# Exploring a minibinder against an RHS repeat protein

The target is an RHS repeat domain-containing protein from Enterobacteriaceae.

Target sequence: ELRAVYDRSGTQVRGFTYDAEHAGRMVAHHYAGRPESCYRYDDTGRVTEQANPEGLDYRFEYGESRVIITDSLNRREVLYTEGEGGLKRVVKKEHADGSITRSEYDEAGRLKAQTDAAGRRTEYSLHMASG

Starting binder: GERSINLLIFITLSNGKVVQIPIHVDLEKGRLSHKLPNASIDYEIDEDEKTILVTVLLFDEDTGEYSAFRHIFSYTDDDVAFSDDDITSVELSN

Modelled complex:
Amino acid sequence: ELRAVYDRSGTQVRGFTYDAEHAGRMVAHHYAGRPESCYRYDDTGRVTEQANPEGLDYRFEYGESRVIITDSLNRREVLYTEGEGGLKRVVKKEHADGSITRSEYDEAGRLKAQTDAAGRRTEYSLHMASG
Amino acid sequence: GERSINLLIFITLSNGKVVQIPIHVDLEKGRLSHKLPNASIDYEIDEDEKTILVTVLLFDEDTGEYSAFRHIFSYTDDDVAFSDDDITSVELSN
């Protein structure tokens, strides 16, 4: 289980807490000096709730080809996915205001283009160095 | 290019396996890129608040399920809220 991450000076910069009744299940993490974000899971081990003390909380509802995300202001987003297994990708996002953005991927699953709610399409070069 | 940020996301799978997701954000193009083949990353960059909201859908090969994780990062014009240069070791427990 990952418990902590340290910087070059040996100072802890991340910490992680695990459920005593489920080995390997992370229930909280934090950046050094900041309060913990907390996680809750369904019976299949997927995150269903995330509590973030310095931001919005989130709830996640899973379907075969979409994830519904509801924040603590009751704003709802839907991420629609296509593909199988580890190549499943978010191809469409419905924002809380009803606007839609779309994403296109190459055969290796790398982001190739995005289309914003106004219909403006941005293409990305596949030869760019990874960062 | 010149306005870019490198981030590292740590995610623990249900079997205790840790996944490290290196992410590059090109602020001029508003583009986030990553090389992890079994993850789908959705993102929003807010240049006014100087935040990057990242939603990771990560496939767990052991369970056959996706799980979602959401992370928010704050940045400055000179710094990132988190950078790869800050990490030289990890502590694990068995």

All structures and binding outcomes here are computed predictions, not measurements.

## 1. L53→I

Q: What does L53→I do in the binder's fifth strand?

A: Predicted binding is essentially unchanged. Leucine and isoleucine, similar hydrophobic side chains, both only graze target Y58. The starting binder remains the working design.

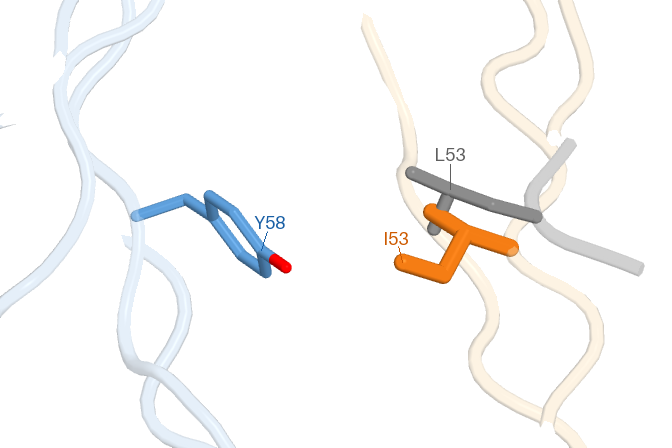
L53→I beside target Y58, with the old side chain gray, the new one orange and target residues blue. These views use one predicted model apiece and draw its polar contacts as dashes; a bond that most other predictions lack is treated as absent in the text.

## 2. S93→E

Q: How does S93→E fare in the eighth strand?

A: It makes little difference to predicted binding and is not kept. Serine pairs backbones with target E1 and rests against R3, whereas glutamate finds no lasting partner. These contacts seem dispensable.

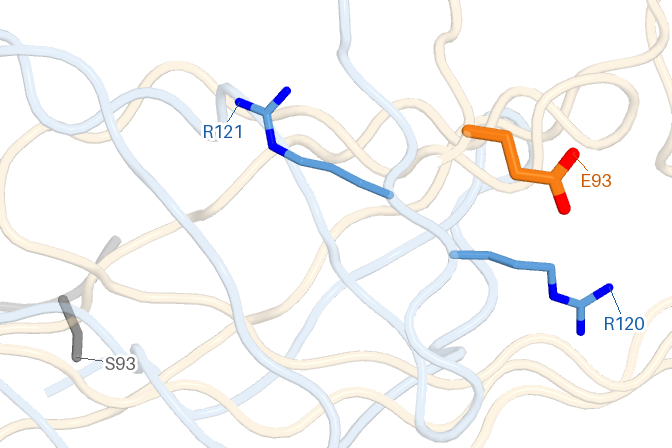
S93→E near target R120 and R121, with the old binder laid onto the new pose.

## 3. G30→N, Y66→F and I72→E

Q: What follows from G30→N in the third strand, with Y66→F and I72→E in the sixth?

A: The variant is a better predicted binder and becomes the working design. The pose shifts, and binder N30 forms a backbone hydrogen bond to target Y124, which glycine only brushed. Binder F66 gives up tyrosine's hydrogen bonds to the target's G85 and K88 backbone and packs against Y62, V67 and K88, plausible company for a nonpolar ring. Position 72 has no stable contact either way. No single substitution can be credited.

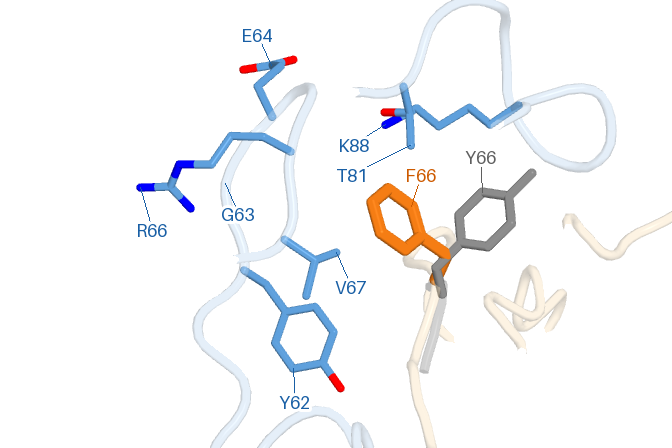
Y66→F among target residues including Y62, V67 and K88.

## 4. V18→F, S33→D and N38→L

Q: And V18→F and S33→D in strands, with N38→L in a loop?

A: They are predicted to diminish binding sharply. Binder V18 lies against target F16, Y18 and M26, but phenylalanine meets L2 in a shifted pose, perhaps because it is too bulky for valine's place. Binder positions 33 and 38 make marginal contact at most, though they could share the blame.

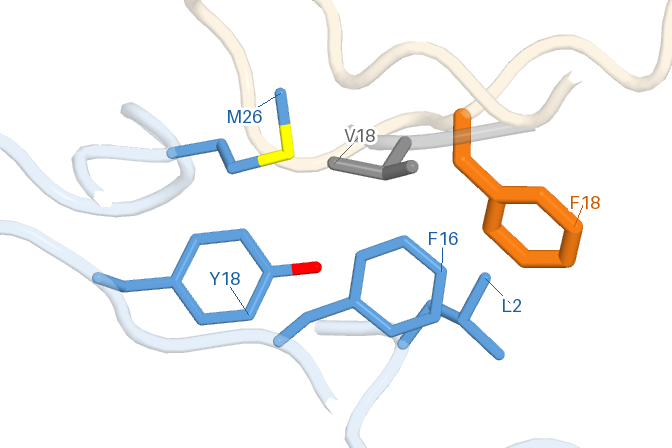
V18→F with target L2, F16, Y18 and M26.

## 5. I11→A

Q: What comes of I11→A in the first strand?

A: It is predicted to boost binding and joins the working design. Neither residue holds a contact with the target, but the pose shifts and binder T12 gains packing against target M26. The smaller side chain may act indirectly, letting the strand settle differently.

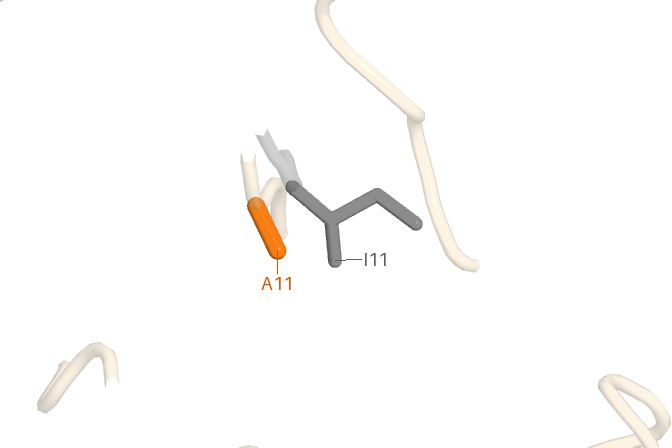
I11→A, with no target residue near enough to draw.

## 6. A39→Q

Q: What about A39→Q in the fourth strand?

A: The variant is a poorer predicted binder. Both residues skim target R89, but binder P37 loses its backbone hydrogen bond to R89, and binder L57 leaves target V67. The longer side chain may unsettle its surroundings.

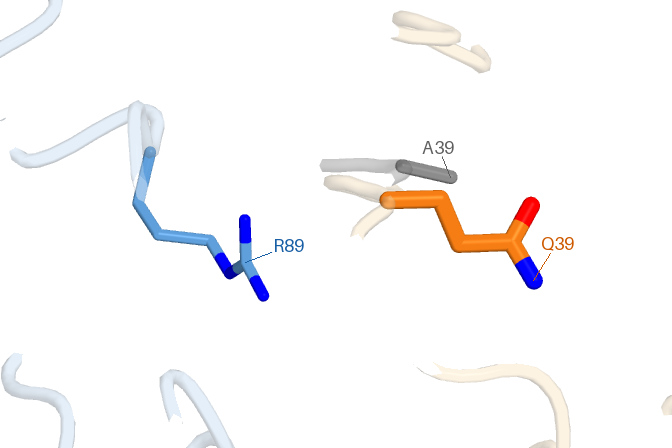
A39→Q beside target R89.

## 7. F10→T, R31→I and S67→A

Q: How do the strand substitutions F10→T, R31→I and S67→A act together?

A: They diminish predicted binding, and the pose moves. Binder T10 keeps none of phenylalanine's packing against target F16, M26, H29 and Y39. Binder A67 still meets target R46 but, lacking a hydroxyl, drops the hydrogen bond to V47's backbone. Binder I31 preserves packing against target Y124. Either loss could matter.

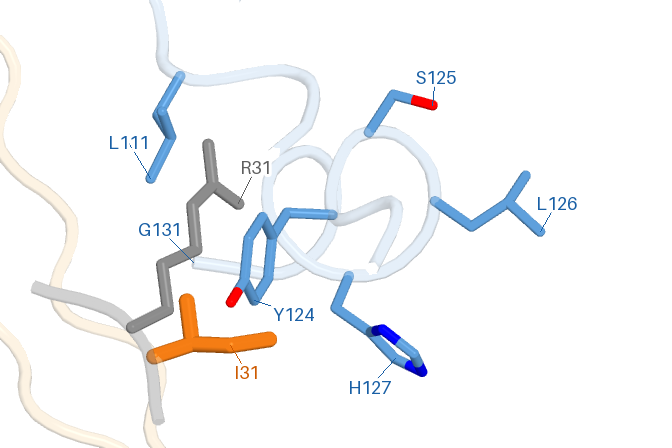
R31→I near target residues including L111, Y124 and L126.

## 8. T55→V

Q: What is the effect of T55→V in the fifth strand?

A: The variant is a far poorer predicted binder, with no reliable placement on the target. Binder T55 rests against target L79, which would seem to suit the similarly shaped valine. The hydroxyl may matter, but the contacts do not explain why.

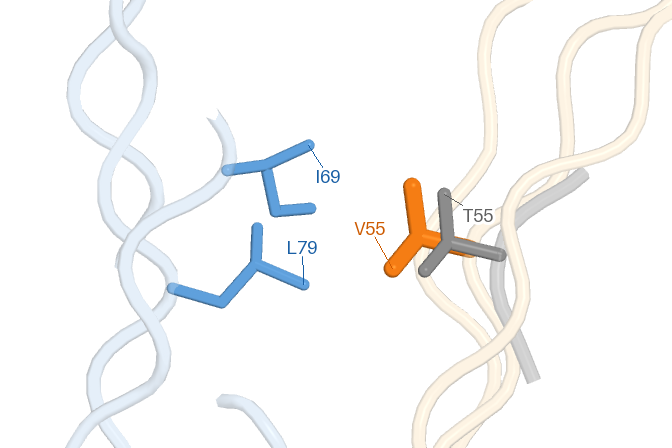
T55→V near target I69 and L79, with the variant laid onto the earlier pose.

## 9. F10→M

Q: Where does F10→M lead in the first strand?

A: It is predicted to diminish binding greatly. The pose shifts, and methionine reaches only target L2, whereas phenylalanine lies against F16, M26, H29 and Y39. Since threonine also loses that packing, this largely aromatic patch probably prefers a broad, rigid ring.

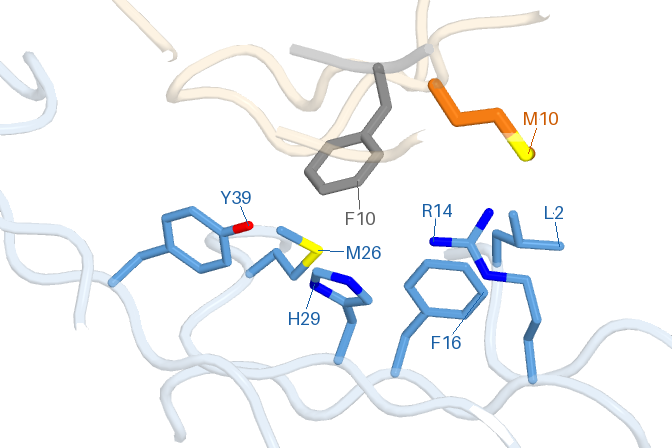
F10→M with target residues including L2, F16, M26, H29 and Y39.

## 10. T12→F, H24→T and A68→Y

Q: What happens with T12→F, H24→T and A68→Y, all in strands?

A: The result is a much poorer predicted binder. Binder F12 extends threonine's contact with target M26 to F16 and Y18, while binder F10 loses M26, H29 and Y39, suggesting that the rings compete. Binder Y68 touches target Y62 and V67 but loses alanine's packing against F60 and backbone hydrogen bond to Y62. Position 24 makes no stable contact. The causes cannot be separated.

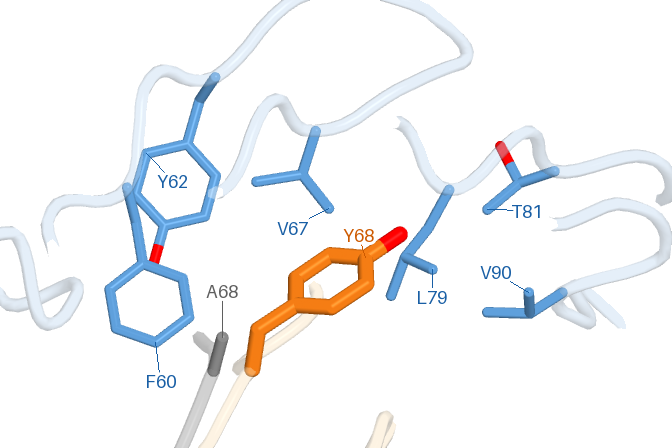
A68→Y among target residues including F60, Y62 and V67.

## 11. G16→N

Q: How does the second strand respond to G16→N?

A: Predicted binding is diminished. Glycine only skirts the target, while asparagine packs against target A23 and G24 and hydrogen-bonds to A23's backbone. However, binder V18 loses target M26, and binder E44 loses its hydrogen bond to target H95. Fitting a side chain here may cost better contacts elsewhere.

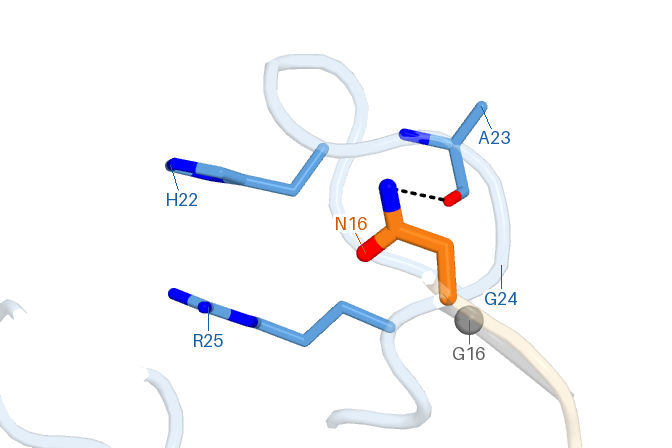
G16→N beside target H22, A23, G24 and R25.

## 12. R31→G, N38→I and A68→N

Q: What do R31→G and A68→N in strands do alongside N38→I in a loop?

A: They give a far poorer predicted binder with no dependable pose. Glycine removes the side chain that lay against target Y124, and asparagine brings a polar group to alanine's place against target F60 and Y62. Binder N38 had only grazed target G86. Any of these could contribute.

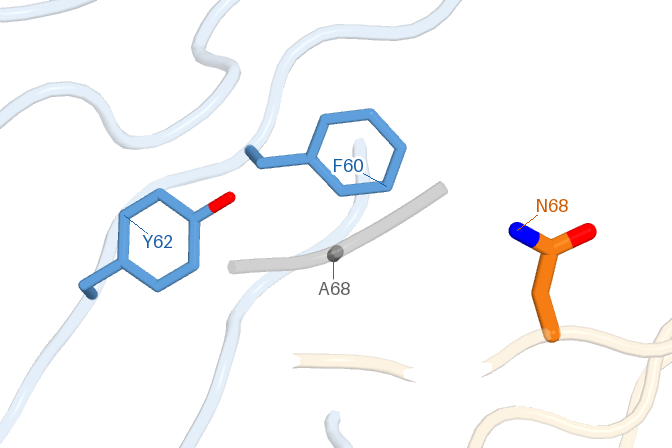
A68→N by target F60 and Y62, with the variant laid onto the earlier pose.

## 13. L57→D

Q: What does L57→D mean for the fifth strand?

A: It is predicted to diminish binding severely, and no convincing complex emerges. Leucine packs against target V67. Aspartate probably fails there because burying a charge against a nonpolar side chain is costly.

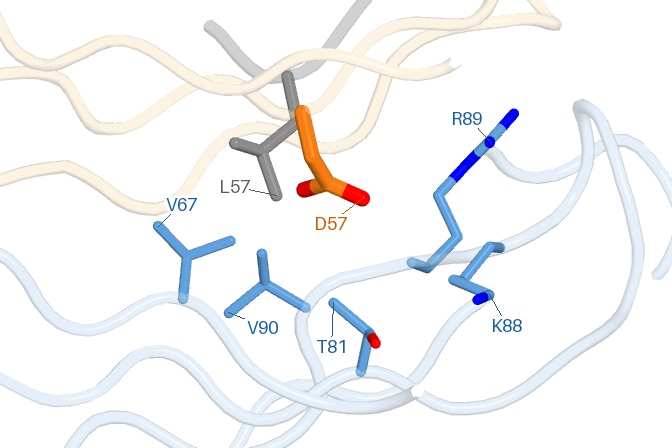
L57→D near target V67, T81 and V90, with the variant laid onto the earlier pose.

## 14. T12→R

Q: How does T12→R play out in the first strand?

A: It makes a poorer predicted binder. Arginine trades threonine's packing against target M26 for a hydrogen bond to G45's backbone, and binder L57 loses target V67. With phenylalanine also appearing in a poorer variant, a compact residue seems to suit this position.

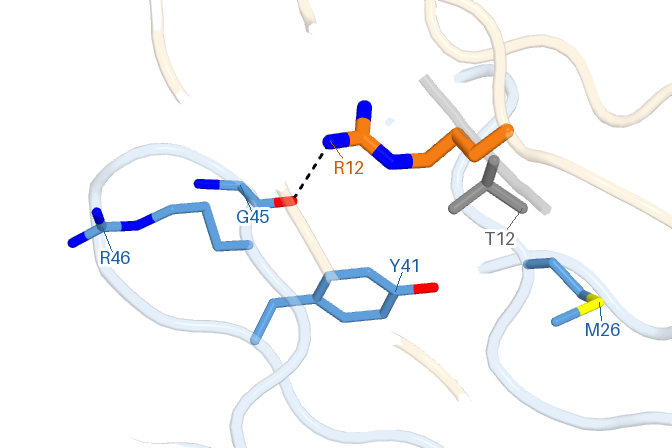
T12→R with target M26, Y41, G45 and R46.

## 15. D42→M

Q: What results from D42→M in the fourth strand?

A: Predicted binding stays about level, and the substitution is not kept. Aspartate packs against target L79 and K93 and forms a salt bridge with K93, while methionine packs against V90 instead. Hydrogen bonds from binder Y43 and E44 also disappear. Nonpolar packing may offset these losses.

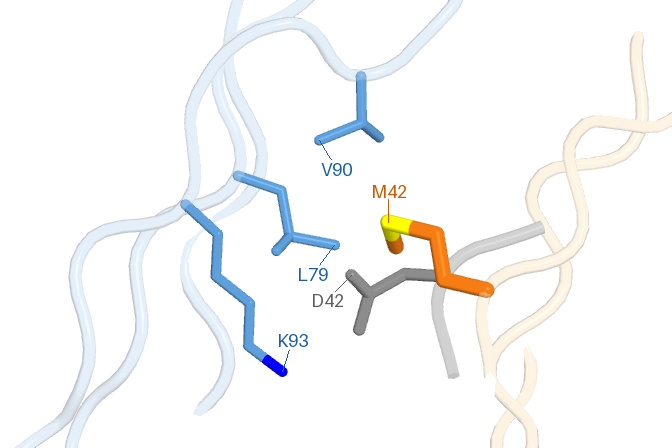
D42→M with target L79, V90 and K93.

## 16. H24→Y, N30→D and R70→T

Q: What about H24→Y, N30→D and R70→T, in separate strands?

A: Predicted binding is greatly diminished, leaving no trustworthy pose. Binder R70 packs against target Y58 and I69, makes a backbone hydrogen bond to Q50 and forms a salt bridge with E77. Threonine lacks its reach and charge, a plausible but unisolated cause. Binder D30 also adds a charge beside target Y124, while H24 had no stable contact to lose.

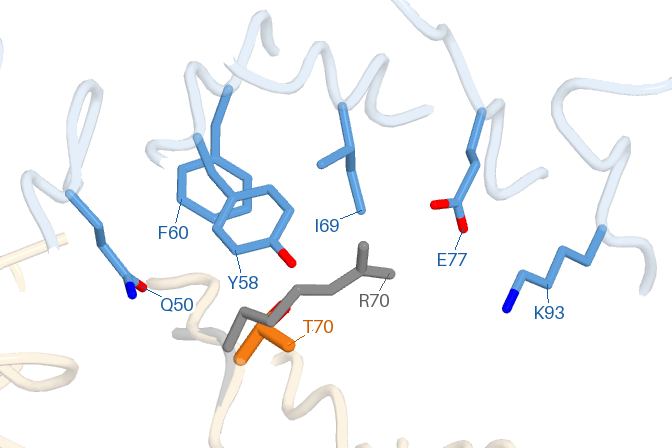
R70→T near target Q50, Y58, I69 and E77, with the variant laid onto the earlier pose.

## 17. L13→G

Q: What does L13→G bring to the first strand?

A: It yields a better predicted binder and enters the working design. Leucine has no lasting target contact, and glycine merely brushes target G45. The pose shifts, with binder F10 exchanging target M26 and H29 for L2, V5 and R14. Added flexibility may help the strand reseat.

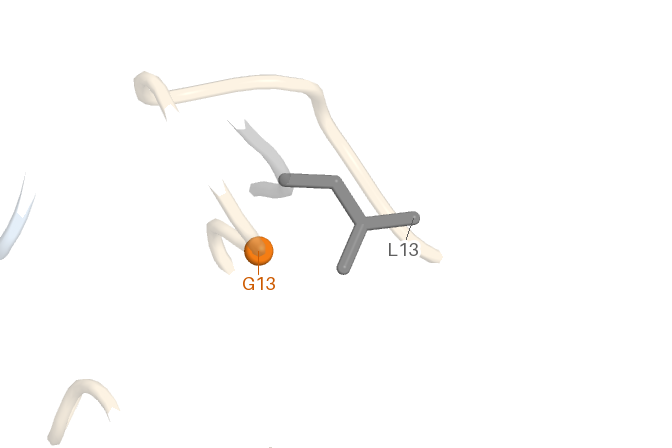
L13→G, with no target residue near enough to draw.

## 18. H24→F, F66→Y and A68→N

Q: How do H24→F in the second strand and F66→Y and A68→N in the sixth fare?

A: They are predicted to diminish binding steeply. Binder Y66 keeps target Y62 and hydrogen-bonds to R66's backbone but loses packing against R66 and V67. Binder N68 retains target F60 and the backbone hydrogen bond to Y62, yet stops packing against Y62. Position 24 remains without stable contact. Added polarity may suit this patch poorly, though neither change is isolated.

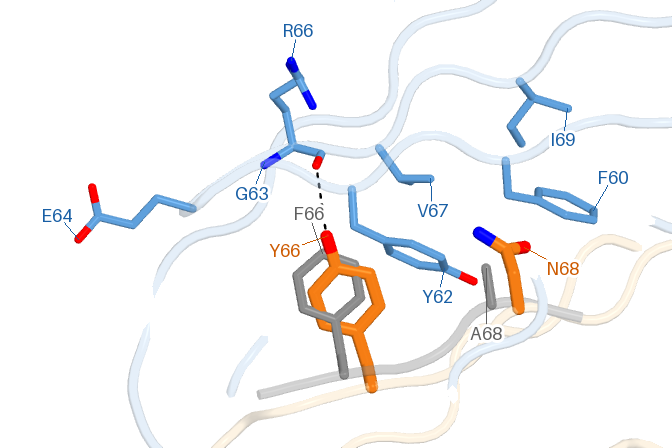
F66→Y and A68→N among target residues including F60, Y62, R66 and V67.

## What the predictions favor

The best design is variant 17, a far better predicted binder than the start. It carries I11→A, L13→G, G30→N, Y66→F and I72→E.

Final binder: GERSINLLIFATGSNGKVVQIPIHVDLEKNRLSHKLPNASIDYEIDEDEKTILVTVLLFDEDTGEFSAFRHEFSYTDDDVAFSDDDITSVELSN

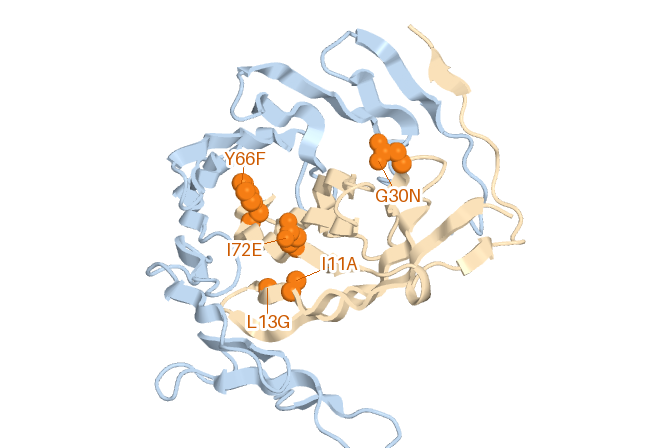
The final complex, target pale blue and binder pale orange, with side chains that differ from the start as orange spheres.

The predictions favor an aromatic ring at binder position 10, against target L2, V5, R14 and F16. Around it they favor small residues: A11, G13, G16 and T12, which lies against target M26. They also favor T55 against target L79 and hydrophobic L57, although L57's contact with target V67 does not persist in the final model.

Evidence from combined substitutions is less certain. It supports binder V18 against target Y18 and M26, N30 and R31 at target Y124, and nonpolar F66 and small A68 around target F60, Y62 and V67. Binder S67 offers a hydroxyl to target V47's backbone, and long, positive R70 reaches target E77. Binder D42's salt bridge with target K93 appears replaceable.

The predictions argue against methionine at binder position 10, larger side chains at 12, 16 and 39, valine at 55 and a negative charge at 57. They also disfavor gaining a local hydrogen bond at the expense of established packing.